The target was the tail protein of Mollyvirus, possibly a single domain of it.

Target sequence: MLAVRLPKNLTKKVRALKKLANLNEEFVEENIKAFAEMFYDRLMLHIENQDLGWRPLSTDYLEWKRSEGKSTKIWVKDGVLQKEIKLMRITDENLWFVGIDGTATYPDSDIPVSMIAAVMEYGSPSKGIPARPLFRPSRQEVIKEIKVIIERNNQRFLAKLKKEIG

Starting nanobody, numbered sequentially along the chain: QVQLQESGGGLVQPGGSLRLSCAASGRTSKYYIMSWFRQAPGKEREFVATAYRFSGLTFYADSVQGRFTVSRDNAKNTVYLQMNSLKPEDTAVYYCAISSRGTSLDDVDYWGQGTQVTVSS

Here is the predicted structure of the unmutated complex.
């Protein structure tokens, strides 16, 4: 390995470049987090407002849910389905998860919550269950909306950059 | 059919603090983004801060980052703006805003009437 003595102002420039790289990584992390948080908010909004044009639940099933004191909202079920939609950071990577952990199960059975969510999202033709997409349309909406947040975060990043090199 | 009522404005000296409140009433369920904007005399209305309903996402204009904190109480449909280390440049009418789509000026569905904040000796 070749060792080279560098001038002091070159060493200062290398330190400045490292600070710029760290600021850029922070900027990317902030935008990934913002996207995940916006996506989570959009999912919850659509569940609350029932505004994605889903095929209604059958009349018999609705009556059964009402007689049991259960929510009649699609994507809620016994409350477990909605509650298992999580926003969390993936510990080993700079990534965020919005969804249902594959290990979550319903309290009264071993049925994975993620399996029920997949049936809700994509339907099950063999069981006559129509698709009631929540995740796919919500993601598309957030992709359109994220531009304002990225622009504001970009302005903050540029202000930090100006201070570091100013 | 949404009404926004701001409160908490007033006169304060530089370095002082104020806490603004904005209570939303009416049919608020689809309006999940609450924001603060401000307008100084002779200037355009500008974004200050926003709070999302479910995730707790907040973000701020560069000029207030680190000095202002937005928070919300979803049970009361109320957003707060804690303003610390106030400067004369913060003097403006502060407006509460509510939206269902995004956080830009064009996305705002309803505005409050505004509350005056004056930072002066």

All structures here were computed rather than measured, and every effect on binding is a prediction drawn from the score a model gave the interface.

## Step 1

The nanobody mutations F54V/S100N gave a design inferior by the score to the starting one, which remained the current lead. In CDR2, F54 had rested against target Y40, D41, M44 and L45, with a backbone hydrogen bond to D41, whereas S100 in CDR3 only grazed target R42. Valine probably covered too little of the patch under the ring, but the variant could not be placed reliably, and neither mutation was tested alone.

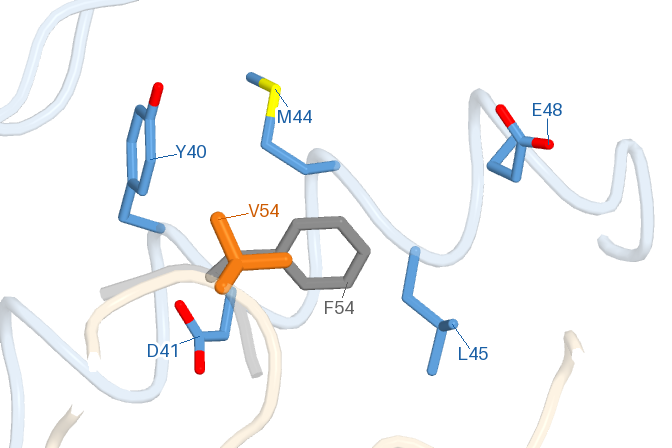
F54V beside target Y40, D41, M44, L45 and E48, with the old side chain in gray, the new one in orange and the target's residues in blue. Dashes in these pictures mark polar contacts in a single prediction; the description keeps to bonds found in a majority of the models.

## Step 2

S55R/T103S was inferior to the current lead by the score. In CDR2, S55 had hydrogen-bonded to the backbone of target E37 and twice to D41, while T103 in CDR3 bonded to target R152. Arginine might seem suited to acidic neighbors, but its long side chain probably could not reproduce the short-range bonds of serine. The model found no dependable binding arrangement.

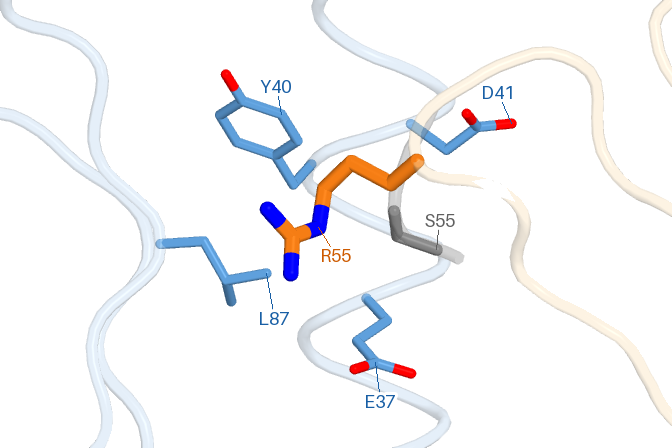
S55R near target E37, Y40, D41 and L87.

## Step 3

With Y52R/S55V/F59E, all in CDR2, the score again marked the variant as inferior. Y52 had lain against target M38 and D41, and F59 against target I149. Both rings gave way to charged groups, which suit nonpolar partners poorly, and valine removed the hydroxyl at position 55. Any of these could account for the uncertain placement that followed.

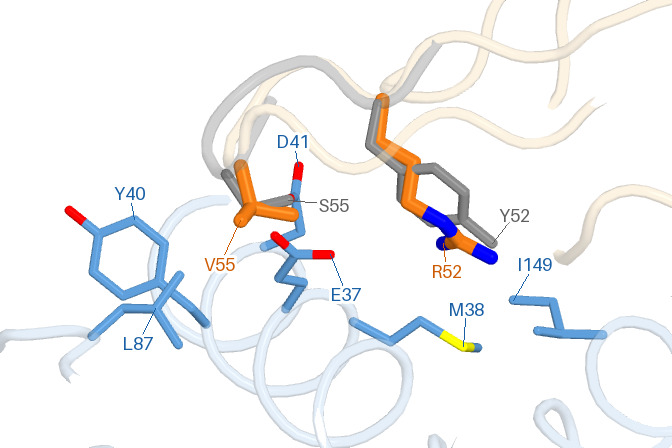
S55V and Y52R near target E37, M38, D41 and I149, with the variant laid onto the earlier design's pose.

## Step 4

S29R/L57V/F59Y proved inferior by the score. In CDR1, S29 had only skirted target L45, E48 and N49, while L57 in CDR2 covered target A34, E37 and M38. Valine shortened that reach, and tyrosine added a hydroxyl to the ring that had met target I149. Without a trustworthy model of the complex, these effects could not be separated.

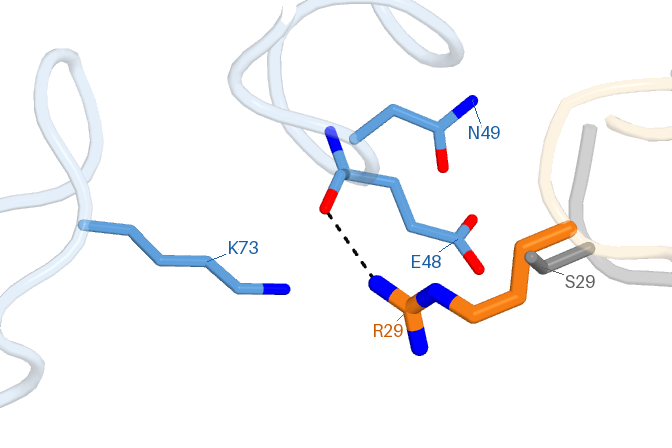
S29R near target E48, N49 and K73.

## Step 5

Next came Y32W/R101S, which the score rated inferior. Y32 in CDR1 had fitted against target D41, R42 and L45 and hydrogen-bonded to R42. R101 in CDR3 also bonded to target R42, but through backbone atoms, which serine retains. The bulk of tryptophan was therefore a plausible cause, although the variant's position on the target was unresolved.

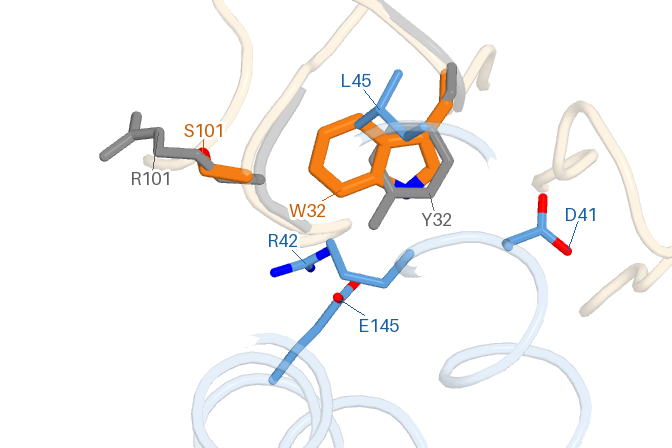
Y32W and R101S near target D41, R42, L45 and E145.

## Step 6

S55T/F59S/R101W was likewise inferior by the score, leaving the starting design as the current lead. Threonine kept a hydroxyl at position 55 but added a methyl group where serine had sat close to target E37 and D41. Serine at 59 gave up the ring that met target I149, and tryptophan put a rigid ring system near target R42. No reliable complex emerged to show which mattered.

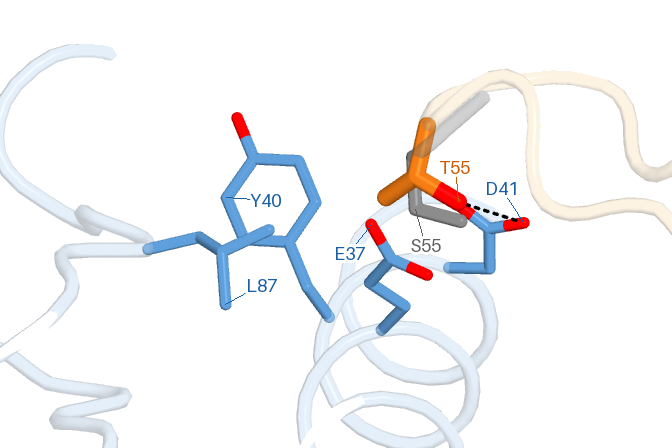
S55T near target E37, Y40, D41 and L87.

## Step 7

L57A/R101A/T103L was superior by the score and became the current lead. L103 exchanged threonine's hydrogen bonds to target R152 for nonpolar contact with target I149. A101 preserved the backbone bond to target R42, so that bond did not require arginine. A57 touched only target E37, but the neighboring F59 now reached target M38. Better nonpolar packing, and perhaps the removal of a positive charge near R42, may have helped, though the credit belonged to the three mutations together.

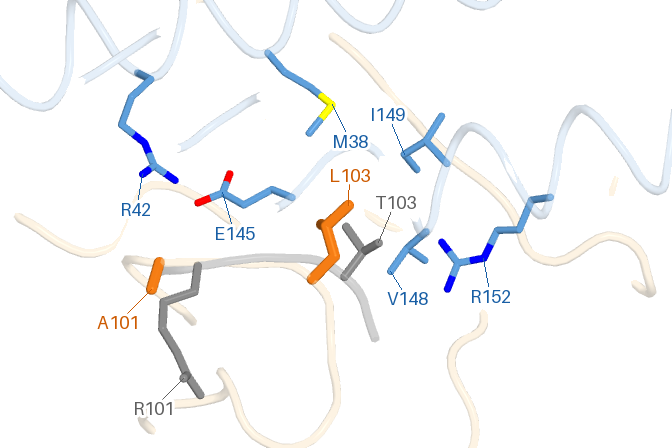
T103L and R101A near target M38, R42, E145, V148, I149 and R152.

## Step 8

A57L/F59Y, which restored the original leucine, came out inferior to the current lead by the score. L57 touched only target E37, as alanine had. F59 had contacted target A34, M38 and I149, but Y59 kept only I149, and S55 lost its bond to the target E37 backbone. Enlarging two nearby side chains may have shifted CDR2 in this setting.

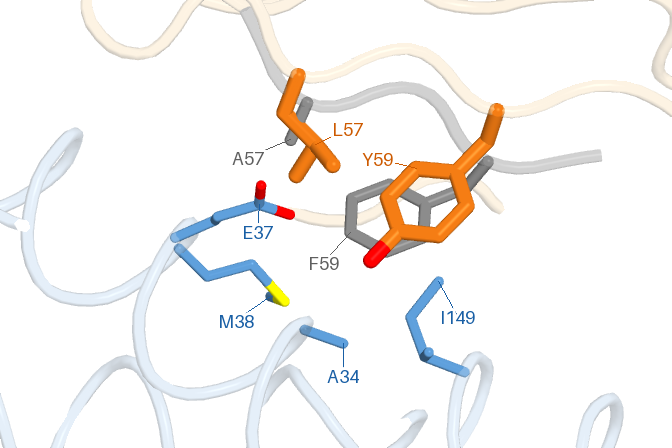
F59Y and A57L near target A34, E37, M38 and I149.

## Step 9

For Y32W/S55Y, the result was far inferior by the score. Both mutations enlarged residues bordering target D41, replacing a tyrosine bonded to target R42 and a serine bonded to target E37 and D41. Crowding was a reasonable inference, consistent with the earlier trials of larger residues at both positions, but the model could not seat the variant with confidence.

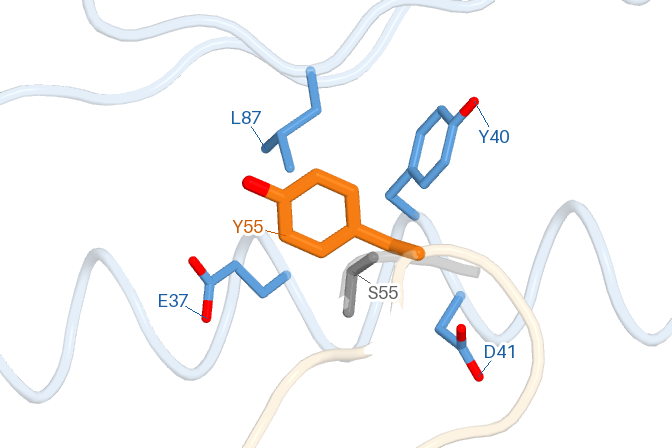
S55Y near target E37, Y40, D41 and L87.

## Step 10

Y52H/F59I scored as far inferior. In the current lead, the rings of Y52 and F59 shared target M38, with Y52 also meeting target D41 and F59 meeting target A34 and I149. Histidine is smaller and more polar than tyrosine, and isoleucine lacks a flat face, so the pair may have covered this surface less well. The new contacts could not be established.

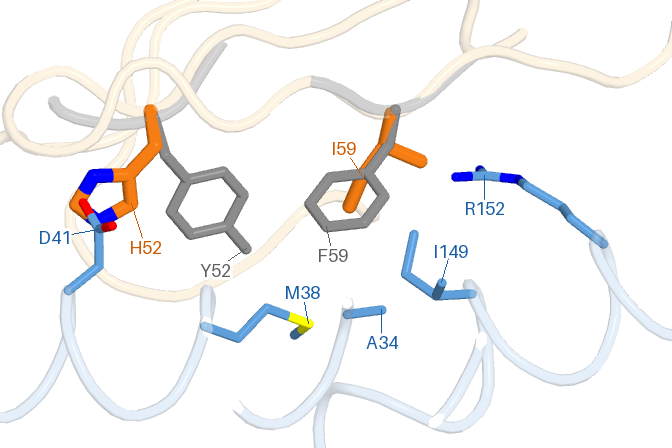
Y52H and F59I near target A34, M38, D41, I149 and R152, with the variant laid onto the earlier design's pose.

## Step 11

Y32N/A57L was far superior by the score and took over as the current lead. N32 gave up tyrosine's contacts with target R42, stayed against target D41 and L45, and formed a hydrogen bond to D41. L57 reached target M38 as well as E37. Elsewhere, S29 gained a hydrogen bond to target N49, S100 gained a backbone bond to target R42, and F59 traded target A34 and M38 for R152.

A small, neutral amide suits a carboxylate partner and may have let the loops settle closer. Since A57L had also appeared in the inferior variant of step 8, Y32N was the likelier contributor, but it was not isolated.

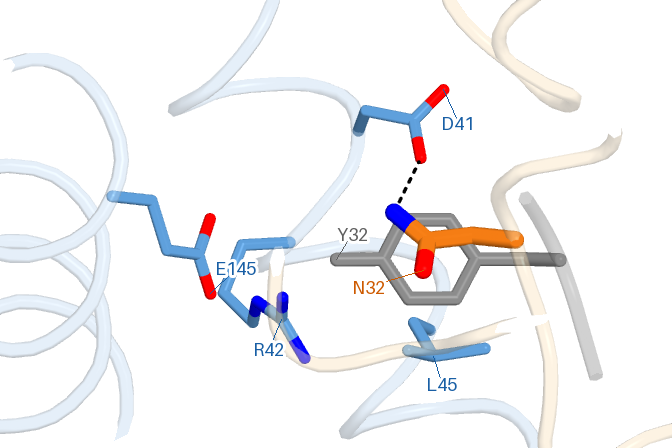
Y32N near target D41, R42, L45 and E145.

## Step 12

The score placed S29R/F54D far below the current lead, as an inferior design. R29 formed a salt bridge with target E48 in place of serine's bonds to target N49. D54 lost the ring's packing and brought a negative charge close to target D41, which also lost contacts with the nanobody's N32, Y52 and R53. New hydrogen bonds to target E145 and R156 apparently could not offset the lost packing and the likely repulsion.

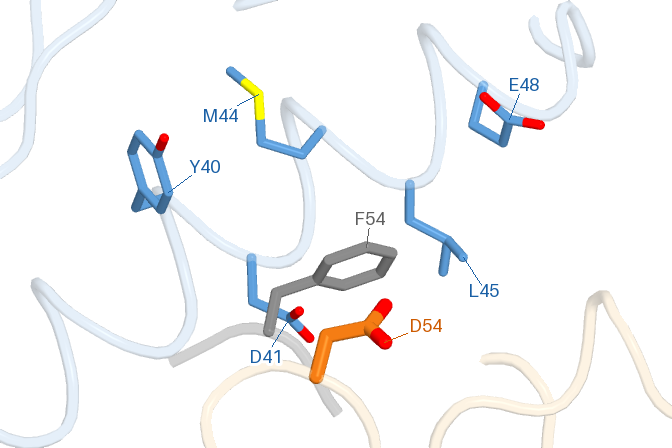
F54D near target Y40, D41, M44, L45 and E48.

## Step 13

F54K/S100N was also far inferior by the score, and its placement was uncertain. Lysine offered a charge complementary to target D41 but no ring to cover target Y40, M44 and L45. Asparagine replaced a serine that now made a backbone bond to target R42. Taken with the valine and aspartate variants, this suggested that position 54 depended more on a broad nonpolar face than on charge.

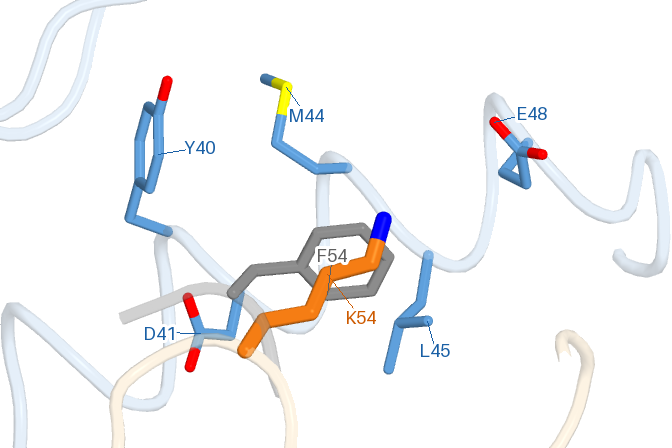
F54K near target Y40, D41, M44, L45 and E48.

## Step 14

F59Y/L103F yielded a design superior by the score, and it became the current lead. Y59 kept phenylalanine's contacts with target I149 and R152 and added packing and a hydrogen bond to target N153. F103 extended leucine's contact with target I149 to V148, while Y52 gained packing and a hydrogen bond to target E145.

F59Y had been part of inferior variants in steps 4 and 8. The shift of the ring toward target R152 in step 11 may have brought a partner for the hydroxyl within reach, or L103F may have supplied the gain.

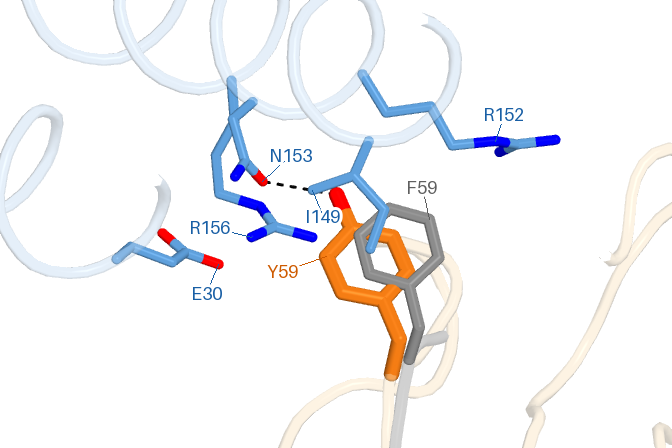
F59Y near target E30, I149, R152, N153 and R156.

## Step 15

By the score, K30S/N32D/F54K was far inferior to the current lead. K30 in CDR1 had merely brushed target L45 and N49. Aspartate at 32, however, replaced the amide bonded to target D41 with a like-charged group, and lysine again removed the ring at 54. Either change could explain the lack of a convincing complex.

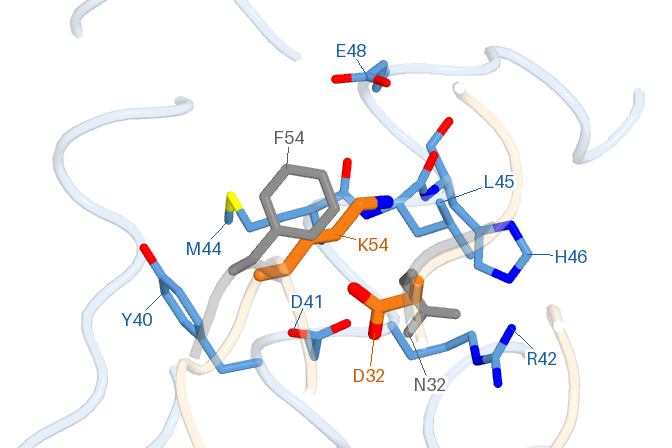
F54K and N32D near target Y40, D41, R42, M44, L45 and E48, with the variant laid onto the earlier design's pose.

## Step 16

K30S/L57V turned out far inferior by the score. S30 remained as marginal to target L45 and N49 as lysine had been, while V57 kept target E37 but lost M38. Nearby, S55 lost its bond to the target E37 backbone, and Y52 and Y59 lost their packing on target E145 and R152, respectively. Valine's branching next to the backbone may have disturbed CDR2. Shorter reach alone was an incomplete explanation, since alanine had been tolerated in step 7, and K30S may also have contributed.

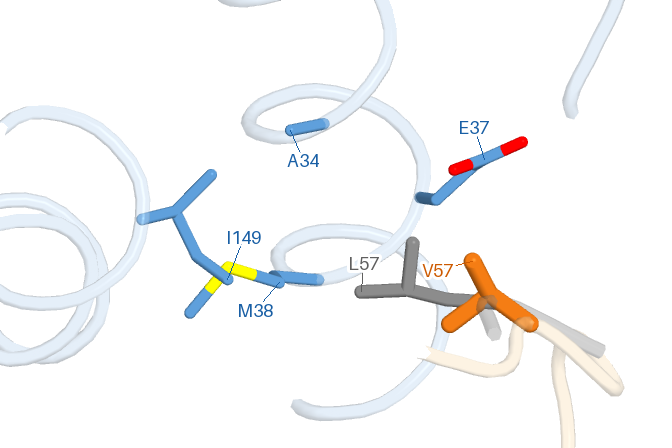
L57V near target A34, E37, M38 and I149.

## Step 17

I33G/Y52N/L57A received a far inferior score. I33 in CDR1 had made little contact with target E145, but glycine could have loosened its loop. Asparagine was probably too short to span target M38, D41 and E145 as Y52 had, and alanine had previously fallen short of M38. These remained inferences, because the variant could not be positioned reliably.

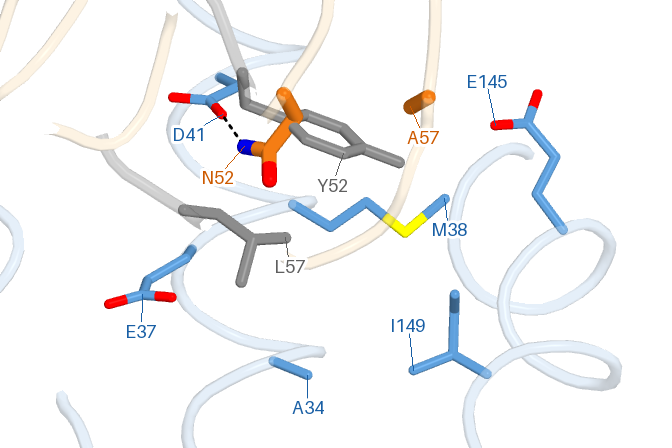
Y52N and L57A near target A34, E37, M38, D41, E145 and I149.

## Step 18

S29W/I33D was far inferior by the score, and the current lead was retained. Tryptophan added considerable bulk where S29 had made a backbone bond to target N49, and aspartate introduced a negative charge near target E145. Crowding and repulsion were both possible, but no dependable structure distinguished them.

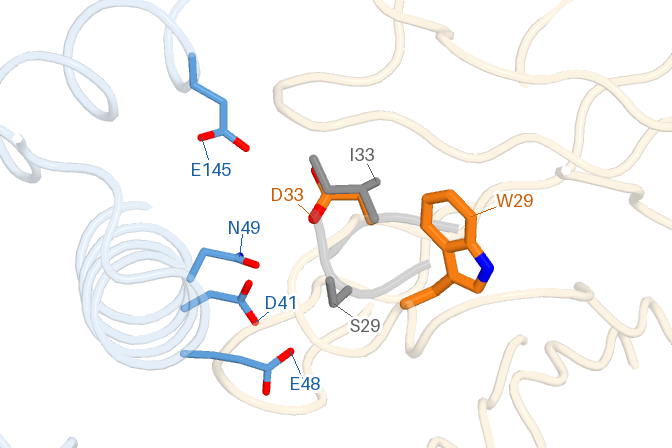
S29W and I33D near target D41, E48, N49 and E145, with the variant laid onto the earlier design's pose.

## The resulting design

The best design was that of step 14, which differed from the start by Y32N/F59Y/R101A/T103F, with position 57 back at leucine. It was far superior to the starting nanobody by the score, and its interface was predicted with confidence.

Final sequence: QVQLQESGGGLVQPGGSLRLSCAASGRTSKYNIMSWFRQAPGKEREFVATAYRFSGLTYYADSVQGRFTVSRDNAKNTVYLQMNSLKPEDTAVYYCAISSAGFSLDDVDYWGQGTQVTVSS

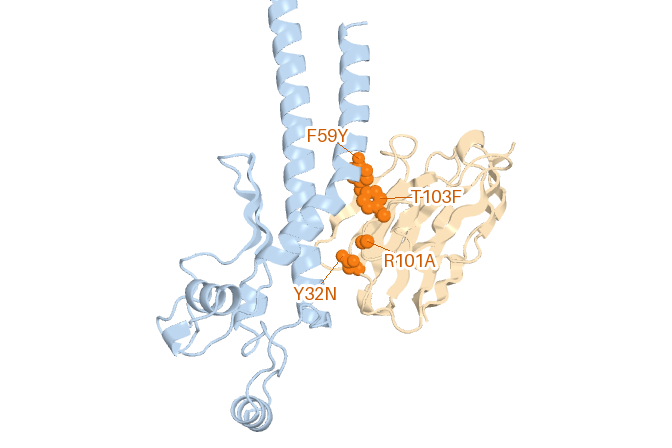
The whole final complex, with the target in pale blue, the nanobody in pale orange and the side chains that differ from the start as orange spheres.

## What the predictions favored

The modelled interface centered on target D41 and the helical surface around it. Here the predictions favored small, neutral hydrogen-bonding side chains at nanobody positions 32 and 55, namely asparagine and serine. Beside them, they favored F54 over target Y40, M44 and L45, Y52 bridging target M38 and E145, and L57 against target E37 and M38. The nanobody's R53, never varied, supplied a backbone bond to target D41 and a salt bridge to E48.

On the second helical stretch, the predictions favored aromatic side chains, with F103 on target V148 and I149, and Y59 on target I149 and R152 with a hydrogen bond to N153. Framework residues extended this patch, F47 meeting target R152, and Y60 and D62 engaging R156. At the other edge, S29 and S100 made backbone bonds to target N49 and R42, and alanine sufficed at position 101.

The predictions disfavored variants that removed the ring at nanobody position 52 or 54, enlarged S55, or placed tryptophan at 32, valine at 57 or a negative charge beside target D41 or E145. Because every step combined mutations, these were patterns across variants rather than isolated effects, and tyrosine at 59 was favored in only one of the three settings in which it was introduced.